The target is the halobacterial output domain-containing protein from Halorubellus.

Target sequence: MNAPSFEPTFDADDGRYHLECSWDGRDQPGLVVIQAVADVLGRDPLDLEPLQATVDVDALTKLLTRHETPSLLVTFEYADATVTIDRSGSVTIDPD

Starting antibody Fv, numbered sequentially along each chain: VH: QVQLVQSGGGVVQPGRSLKLSCLASGYLPPNTWINWVKQRPGRGLEWIGRISPESGRTHYNQDFKDRFTISRDKSKNTLYLQMNSLRPEDTAVYYCARSDRISLADWGQGTLVTVSS VL: DIQMTQSPSTLSASVGDRVTITCKASENIYFYLSWYQQKPGKAPKLLIYGISYLHTGVPSRFSGSGSGTDFTLTISSLQPDDFATYYCGQTLGGIGTFGQGTKVEVK

Folding the sequences together gives this model.
């Protein structure tokens, strides 16, 4: 059985790609980041550099999945894109 | 949901060639990849390589690169494994499988190839 | 080329047993580690991806752990449906390799 496929949506107003996720299910932050960036860049997720070489994936996951107020926002560079991700499940990809 | 339906196997003599098919039915997300995996009788899994159905770009396990070619026909939504100069150790079940993020989530039913004199 | 080594090759167990299978990579593979289940005559099925995340429909008695080069699949209470062969697989850099498999059979 396959999970549904979600693709980031381009927003012409800000020139960025957006995706909405849920951190309490199958949508794990590190895997979402890899797949979303790959989709935006037109590449296979496995062709990108390992995310863990760029950011501590375990730490990112703990920050985003602890059920507290959705006031946390994390921004970092990964694989020719800027990624912004928050506790509410909002992911923004800005390609270089 | 994507389904992978395989065909093209059979019994062949050493030194001959055989082309296996993997039909992808259903929606394939952009930038997906289809992999080929070999399993000899009573043995483990060996990754052969993969192809992007969209671009046709391929990656190969070095052990297979000389004799095996992966290709696709976009108009038929079909991926192929061309096997040349077949040897008895190529006797195996061959699977195609779709990458889902970092793993192989959707597998075809497998195709048996028997190479014998 | 990344080599994956599983232990044990064969494991005899009874229903209700806790089963542990290990997998060792020849170099750091980060979270690019998955576990697969295969029954005779069937294609493999994905169980766990990204070291510890259950694939849809996989029972919670399955769990995965580990990091870097050392990984473990655990079945907390073996059920009759769990007698099968298990493979770890890595996909770092888009180049896959599998462990040699662990057959879990009835004691």
């Amino acid at each position: 059985m396959n999970a549904p496929s979600f693709e980031p949506t381009f927003d012409a107003d800000d020139g960025r790609y957006h995706l909405e996720c849920s951190w309490d299910g199958r949508d794990q932050p590190g895997l979402v980041v890899i797949q979303a960036v790959a989709d935006v860049l037109g590449r296979d997720p496995l062709d990108l550099e390992p995310l863990q070489a760029t950011v501590d994936v375990d730490a990112l996951t703990k920050l985003l999945t602890r059920h507290e107020t959705p006031s946390l926002l994390v921004t970092f560079e990964y694989a020719d894109a800027t990624v912004t991700i928050d506790r509410s499940g909002s992911v923004t990809i800005d390609p270089d | 949901q994507v389904q992978l339906v395989q065909s093209g196997g059979g019994v062949v003599q050493p030194g001959r060639s055989l082309k296996l098919s993997c039909l992808a039915s259903g929606y394939l997300p952009p930038n997906t990849w289809i992999n080929w995996v070999k399993q000899r009788p009573g043995r483990g899994l060996e990754w052969i390589g993969r192809i992007s159905p969209e671009s046709g770009r391929t990656h190969y396990n070095q052990d297979f690169k000389d004799r095996f070619t992966i290709s696709r026909d976009k108009s038929k939504n079909t991926l192929y494994l061309q096997m040349n100069s077949l040897r008895p150790e190529d006797t195996a079940v061959y699977y195609c499988a779709r990458s889902d993020r970092i793993s192989l989530a959707d597998w075809g039913q497998g195709t048996l190839v028997t190479v014998s004199s | 080329d990344i080599q994956m080594t599983q232990s044990p090759s064969t494991l005899s167990a009874s229903v209700g047993d806790r089963v542990t299978i290990t997998c060792k990579a020849s170099e750091n593979i980060y979270f690019y580690l998955s576990w697969y289940q295969q029954k005779p005559g069937k294609a493999p099925k994905l169980l766990i991806y990204g070291i510890s995340y259950l694939h849809t429909g996989v029972p919670s008695r399955f769990s995965g752990s580990g990091s870097g080069t050392d990984f473990t699949l655990t079945i907390s209470s073996l059920q009759p449906d769990d007698f099968a062969t298990y493979y770890c697989g890595q996909t770092l850099g888009g180049i896959g390799t599998f462990g040699q498999g662990t057959k879990v059979e009835v004691k």

All structures and outcomes here are computational predictions, not measurements.

## Variant 1

Q: Is VL Phe31→Ile, in CDR-L1, predicted to compromise binding relative to the starting design?

A: Yes, it is. VL Phe31 rests against target Leu31, Ile34, Gln52 and Val57, and its backbone hydrogen-bonds to target Gln52. With isoleucine, no reliable pose emerges. A broad ring probably covers this largely hydrophobic patch better than a short, branched chain.

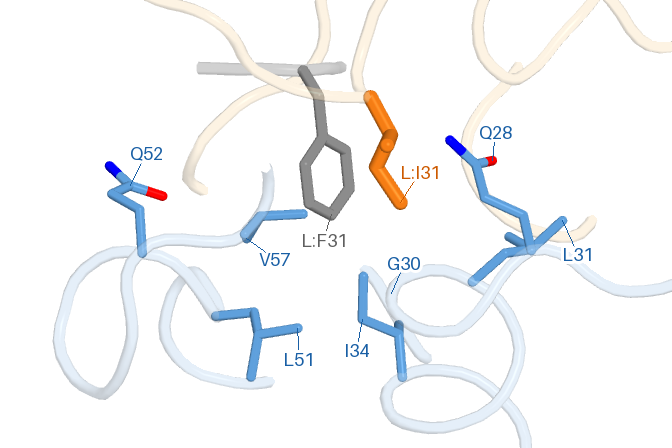
VL Phe31→Ile near target Leu31, Ile34 and Val57, with the old side chain gray, the new one orange and target residues blue. In every panel, a dashed line is a polar contact in that particular model; the text follows the consensus of the predictions, so the two can differ.

## Variant 2

Q: True or false: VH Pro29→Lys (CDR-H1) with VL Tyr32→His (CDR-L1) strengthens predicted binding.

A: False; it gets much weaker. VH Pro29 only grazes target Glu7, while VL Tyr32 lies against target Leu46 and Pro50. The variant's placement is uncertain. Polar histidine may suit that nonpolar surface poorly, but either substitution could be responsible.

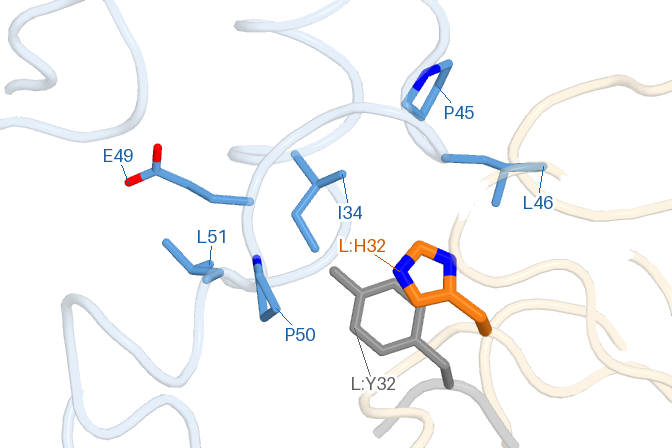
VL Tyr32→His near target Leu46 and Pro50.

## Variant 3

Q: Would VH Ile102→Trp (CDR-H3) with VL Tyr53→Trp (CDR-L2) be expected to bind better or worse than the starting design?

A: Far worse. VH Ile102 nestles against target Leu31 and Leu46, and VL Tyr53 meets target Gln28. The double tryptophan finds no dependable pose, perhaps because one or both rings are too bulky.

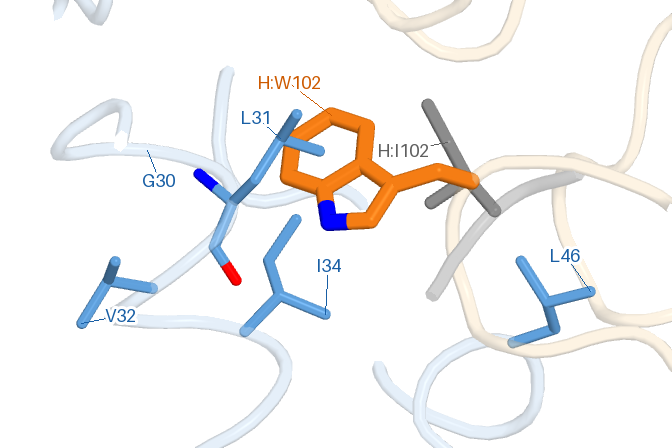
VH Ile102→Trp, overlaid on the earlier pose, near target Leu31 and Leu46.

## Variant 4

Q: Is VH Tyr27→Trp (CDR-H1) with VH His59→Lys (CDR-H2) a tighter or looser predicted binder than the starting design?

A: Much tighter, and both substitutions carry forward. VH Lys59 forms a salt bridge with target Asp47, which histidine only brushed. VH Trp27 gives up tyrosine's hydrogen bond to target Glu7 and hardly reaches it. Meanwhile, VH Asn31 gains hydrogen bonds to the target backbone at Ala38 and Arg43. Neither substitution can take sole credit.

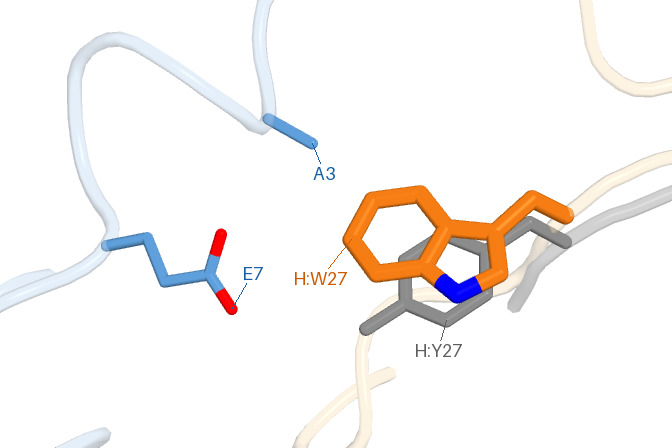
VH Tyr27→Trp near target Ala3 and Glu7.

## Variant 5

Q: Does VL Tyr32→Phe with the framework substitution VL Tyr49→Asp compromise predicted binding relative to the best design so far?

A: Yes, severely. VL Tyr32 now hydrogen-bonds to the backbone of target Leu51, while VL Tyr49 bonds to target Gln28 and touches target Leu31. The variant cannot be placed reliably. Losing a hydroxyl could hurt, as could putting charge beside leucine.

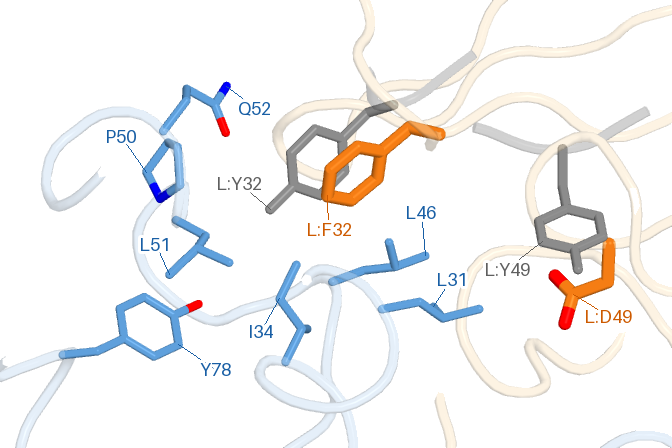
VL Tyr32→Phe and VL Tyr49→Asp near target Leu31, Leu46 and Leu51.

## Variant 6

Q: True or false: VL Ser52→Asn, in CDR-L2, strengthens predicted binding.

A: True, and it carries forward. Serine makes no lasting contact. Asparagine touches target Met1, pairs backbones with it, and hydrogen-bonds to the backbone of target Arg26. The pose shifts, giving VH Asn31 and VH Trp33 backbone bonds to target Asp44. A compact amide seems well suited to these target loops.

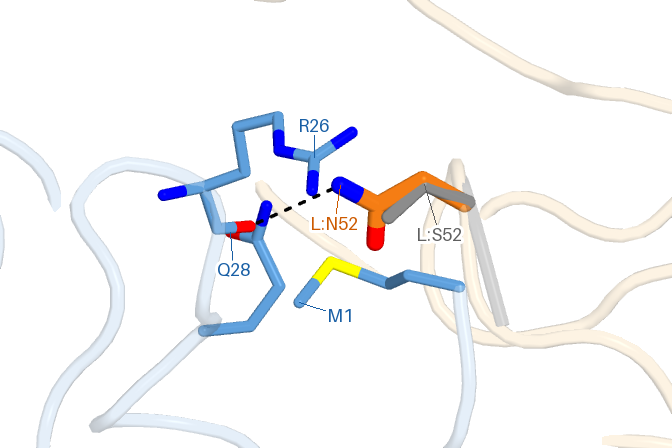
VL Ser52→Asn near target Met1, Arg26 and Gln28, with the old binder overlaid on the new pose.

## Variant 7

Q: Would VL Asn52→Tyr be expected to bind better or worse than the best design so far?

A: Worse. Tyrosine holds no steady contact, so the links to target Met1 and Arg26 disappear. The pose moves, and the VH backbone bonds to target Asp44 go too. Asparagine's advantage over serine therefore seems to involve more than size.

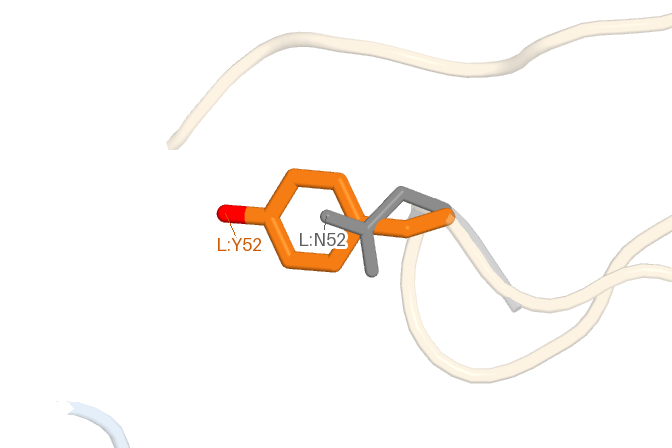
VL Asn52→Tyr, with the old binder overlaid on the new pose and no target residue close enough to draw.

## Variant 8

Q: Is VL Tyr30→Phe, in CDR-L1, a tighter or looser predicted binder than the best design so far?

A: Neither; it is about the same. Both rings lie against target Gln52, Val57 and Asp58, suggesting the hydroxyl adds little. Tyrosine stays.

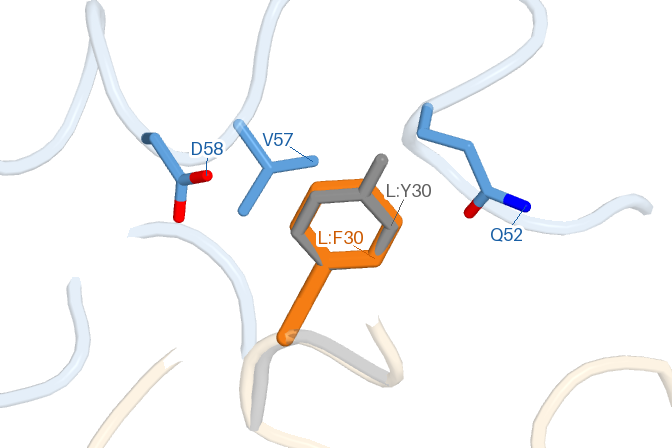
VL Tyr30→Phe near target Gln52, Val57 and Asp58.

## Variant 9

Q: Is VH Arg101→Tyr (CDR-H3) with VL Tyr32→Met predicted to compromise binding?

A: Yes, greatly. VH Arg101 leans on target Phe6, while VL Tyr32 touches target Ile34 and bonds to the backbone of target Leu51. Methionine offers neither ring nor hydroxyl, but with no trustworthy pose and two substitutions, the cause stays open.

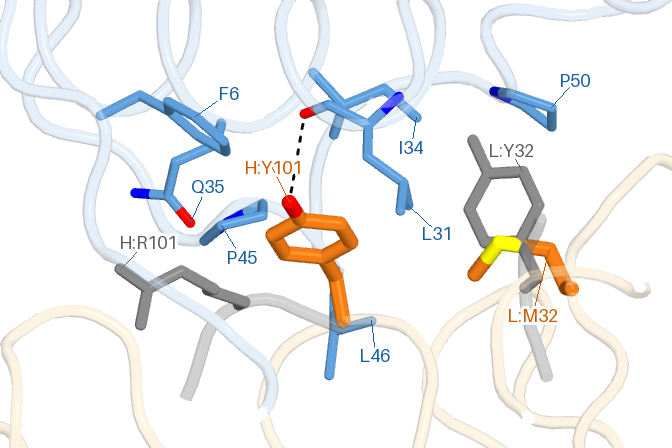
VH Arg101→Tyr and VL Tyr32→Met near target Phe6, Ile34 and Leu46.

## Variant 10

Q: True or false: VL Tyr53→Leu strengthens predicted binding.

A: False; it gets weaker. VL Tyr53 now spans target Met1 through Pro4, Asp27, Gln28 and Leu31, hydrogen-bonding to Asp27 and the Gln28 backbone. Leucine reaches only target Gln28, and the pose shifts. Tyrosine's ring and polar tip apparently help hold both target loops.

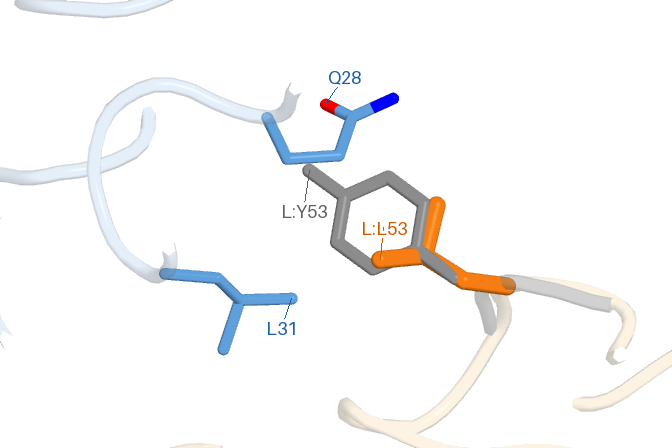
VL Tyr53→Leu near target Gln28 and Leu31, with the old binder overlaid on the new pose.

## Variant 11

Q: Would VH Ile102→Val with VL Ile51→Leu (CDR-L2) be expected to bind better or worse than the best design so far?

A: Neither; about the same, and neither is kept. Valine preserves the contacts with target Leu31 and Leu46, so a slightly smaller branched chain appears sufficient. Either residue at VL 51 merely skims target Gln28.

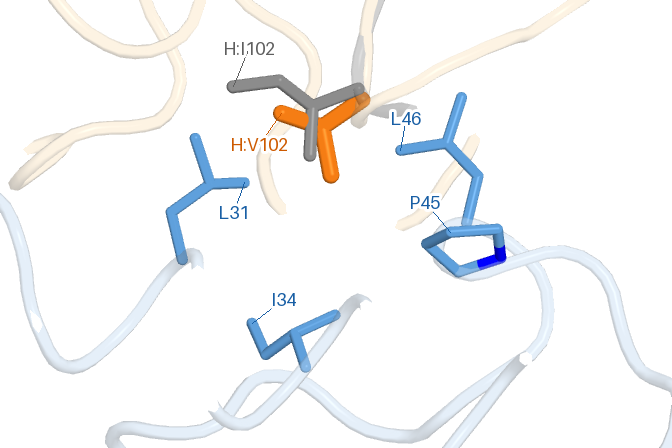
VH Ile102→Val near target Leu31 and Leu46.

## Variant 12

Q: Is VH Asn31→Ser (CDR-H1) with VL Tyr53→Phe a tighter or looser predicted binder than the best design so far?

A: Much looser. VH Ser31 trades asparagine's contacts with target Gly42, Arg43 and Asp44 for hydrogen bonds to target Gln35 and Asp39. VL Phe53 keeps only target Gln28 and Leu31, losing both hydrogen bonds and the target's N-terminus. The missing hydroxyl may matter, though it is not tested alone.

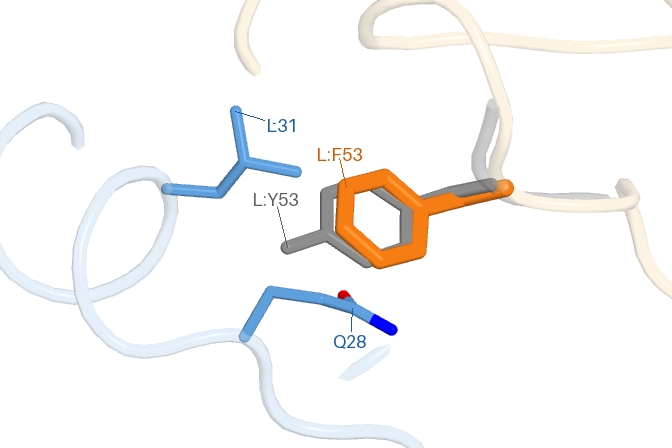
VL Tyr53→Phe near target Gln28 and Leu31, with the old binder overlaid on the new pose.

## Variant 13

Q: Does VH Lys59→His with VH Asp100→Glu (CDR-H3) compromise predicted binding?

A: No, it is an improvement, and both carry forward. The restored histidine rests against target Asp47 without lysine's salt bridge, and neither acid at VH 100 steadily touches the target. VL Tyr32 gains contact with target Leu46, while the VH backbone bonds to target Asp44 vanish. These contacts do not explain the gain, but the lysine bridge appears dispensable.

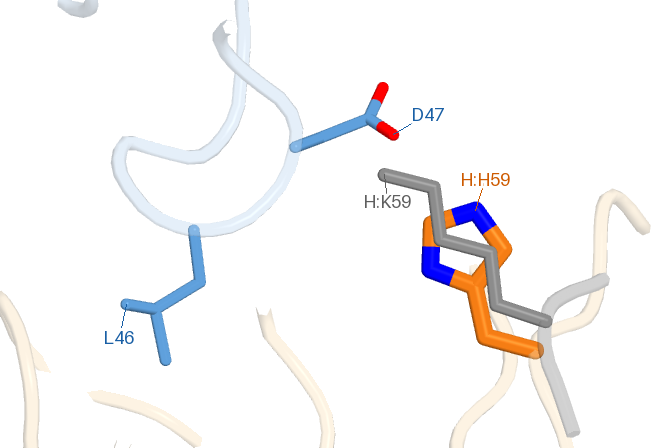
VH Lys59→His near target Leu46 and Asp47.

## Variant 14

Q: True or false: VH Ser99→Thr with VH Ile102→Met, both in CDR-H3, strengthens predicted binding.

A: False; it weakens. Serine grazes target Asp44, whereas threonine meets target Leu46. Methionine adds target Gln35 and Pro45 to isoleucine's contacts. However, VL Tyr32 loses target Ile34 and VL Tyr49 loses target Leu31, so the added bulk may displace useful packing.

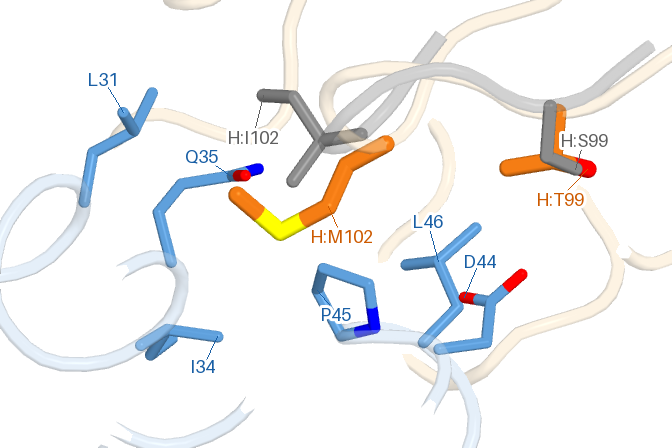
VH Ser99→Thr and VH Ile102→Met near target Leu31, Gln35, Pro45 and Leu46.

## Variant 15

Q: Would VL Tyr32→Phe with VL Gly50→Met (CDR-L2) be expected to bind better or worse than the best design so far?

A: Far worse. VL Tyr32 sits against target Ile34 and Leu46, and VL Gly50 just brushes target Gln28 and Leu31. No convincing pose results. There may be little room for a side chain at VL 50, though the lost hydroxyl could also contribute.

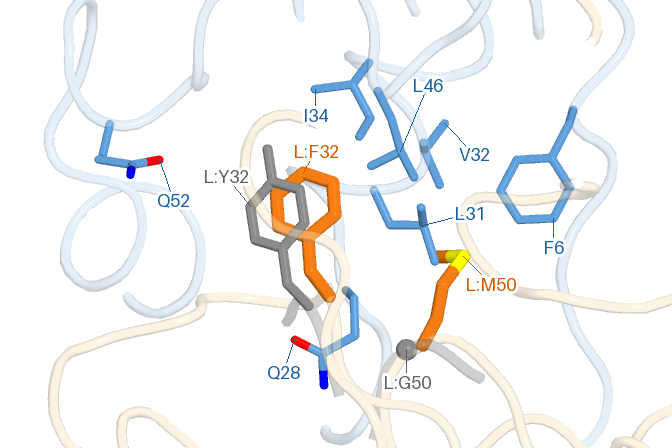
VL Tyr32→Phe and VL Gly50→Met, overlaid on the earlier pose, near target Gln28, Leu31, Ile34 and Leu46.

## Variant 16

Q: Is VL Asn28→Ser (CDR-L1) with VL Gly50→Tyr a tighter or looser predicted binder than the best design so far?

A: Much looser, again without a reliable pose. Serine may be too short to keep asparagine's hydrogen bond to target Asp58, and tyrosine may crowd target Gln28 and Leu31. Their effects cannot be separated.

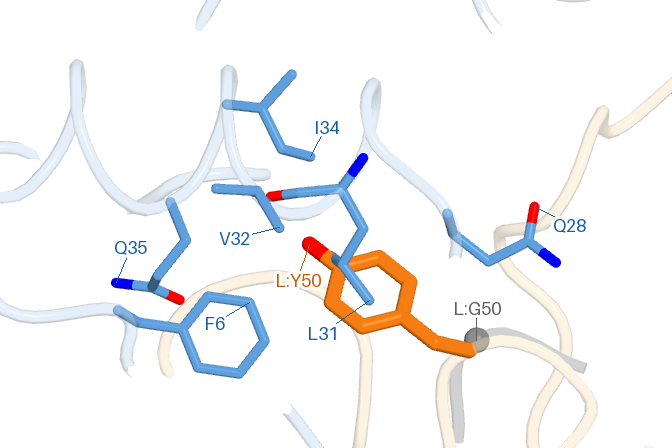
VL Gly50→Tyr, overlaid on the earlier pose, near target Gln28 and Leu31.

## Variant 17

Q: Is VL Phe31→Tyr with VL Tyr32→Phe predicted to compromise binding?

A: Yes, sharply. VL Tyr31 keeps most of phenylalanine's packing, loses target Gln28 and hydrogen-bonds to the backbone of target Gly30. VL Phe32 still meets target Ile34 and Leu46. Elsewhere, VH Arg50 loses target Leu46 and VL Tyr30 loses target Asp58. These modest changes do not account for so large a drop.

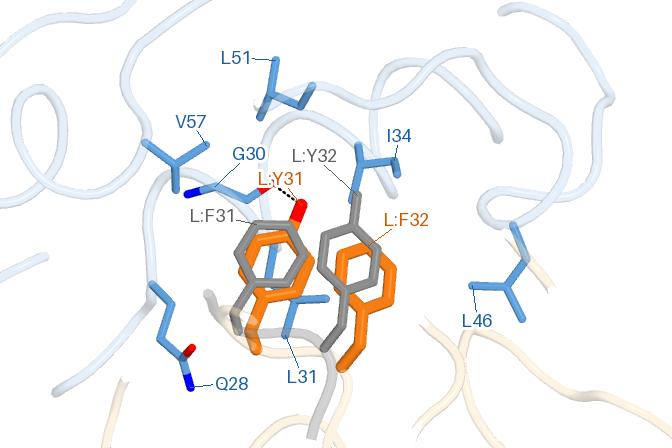
VL Phe31→Tyr and VL Tyr32→Phe near target Gly30, Leu31, Ile34 and Leu46.

## What the predictions favor

Variant 13 is the best overall, with a confidently modelled interface and far better predicted binding than the start. It retains VH Tyr27→Trp, VH Asp100→Glu and VL Ser52→Asn.

Final sequence: VH: QVQLVQSGGGVVQPGRSLKLSCLASGWLPPNTWINWVKQRPGRGLEWIGRISPESGRTHYNQDFKDRFTISRDKSKNTLYLQMNSLRPEDTAVYYCARSERISLADWGQGTLVTVSS VL: DIQMTQSPSTLSASVGDRVTITCKASENIYFYLSWYQQKPGKAPKLLIYGINYLHTGVPSRFSGSGSGTDFTLTISSLQPDDFATYYCGQTLGGIGTFGQGTKVEVK

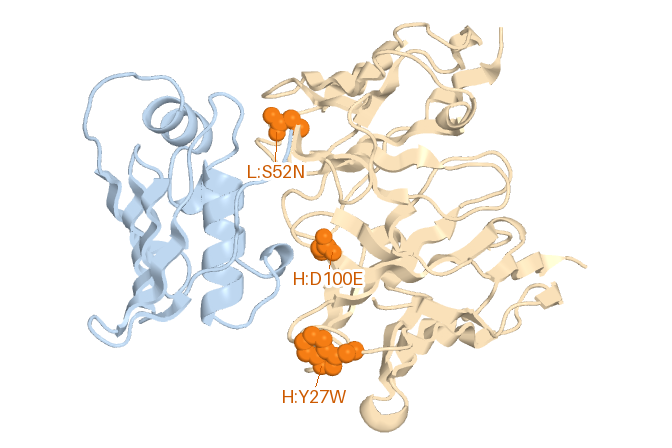
The final complex, with the target pale blue, the binder pale orange and side chains that differ from the start as orange spheres.

The predictions favor close hydrophobic packing on target Leu31, Ile34, Leu46 and Val57: phenylalanine at VL 31, tyrosine at VL 32, tyrosine or phenylalanine at VL 30, and isoleucine or valine at VH 102. Around the target's N-terminus and Arg26 to Gln28, they favor the hydrogen bonding of VL Asn52 and VL Tyr53. VH Arg50 and VH Arg57 form salt bridges with target Asp44 and Asp47, although neither is varied here.

The clearest substitutions to avoid are isoleucine at VL 31, tyrosine at VL 52 and leucine at VL 53. Replacing VL Tyr32, enlarging VL Gly50 and putting methionine or tryptophan at VH 102 also fare poorly in the predictions, but each is tested only alongside another substitution, so those cautions are less certain.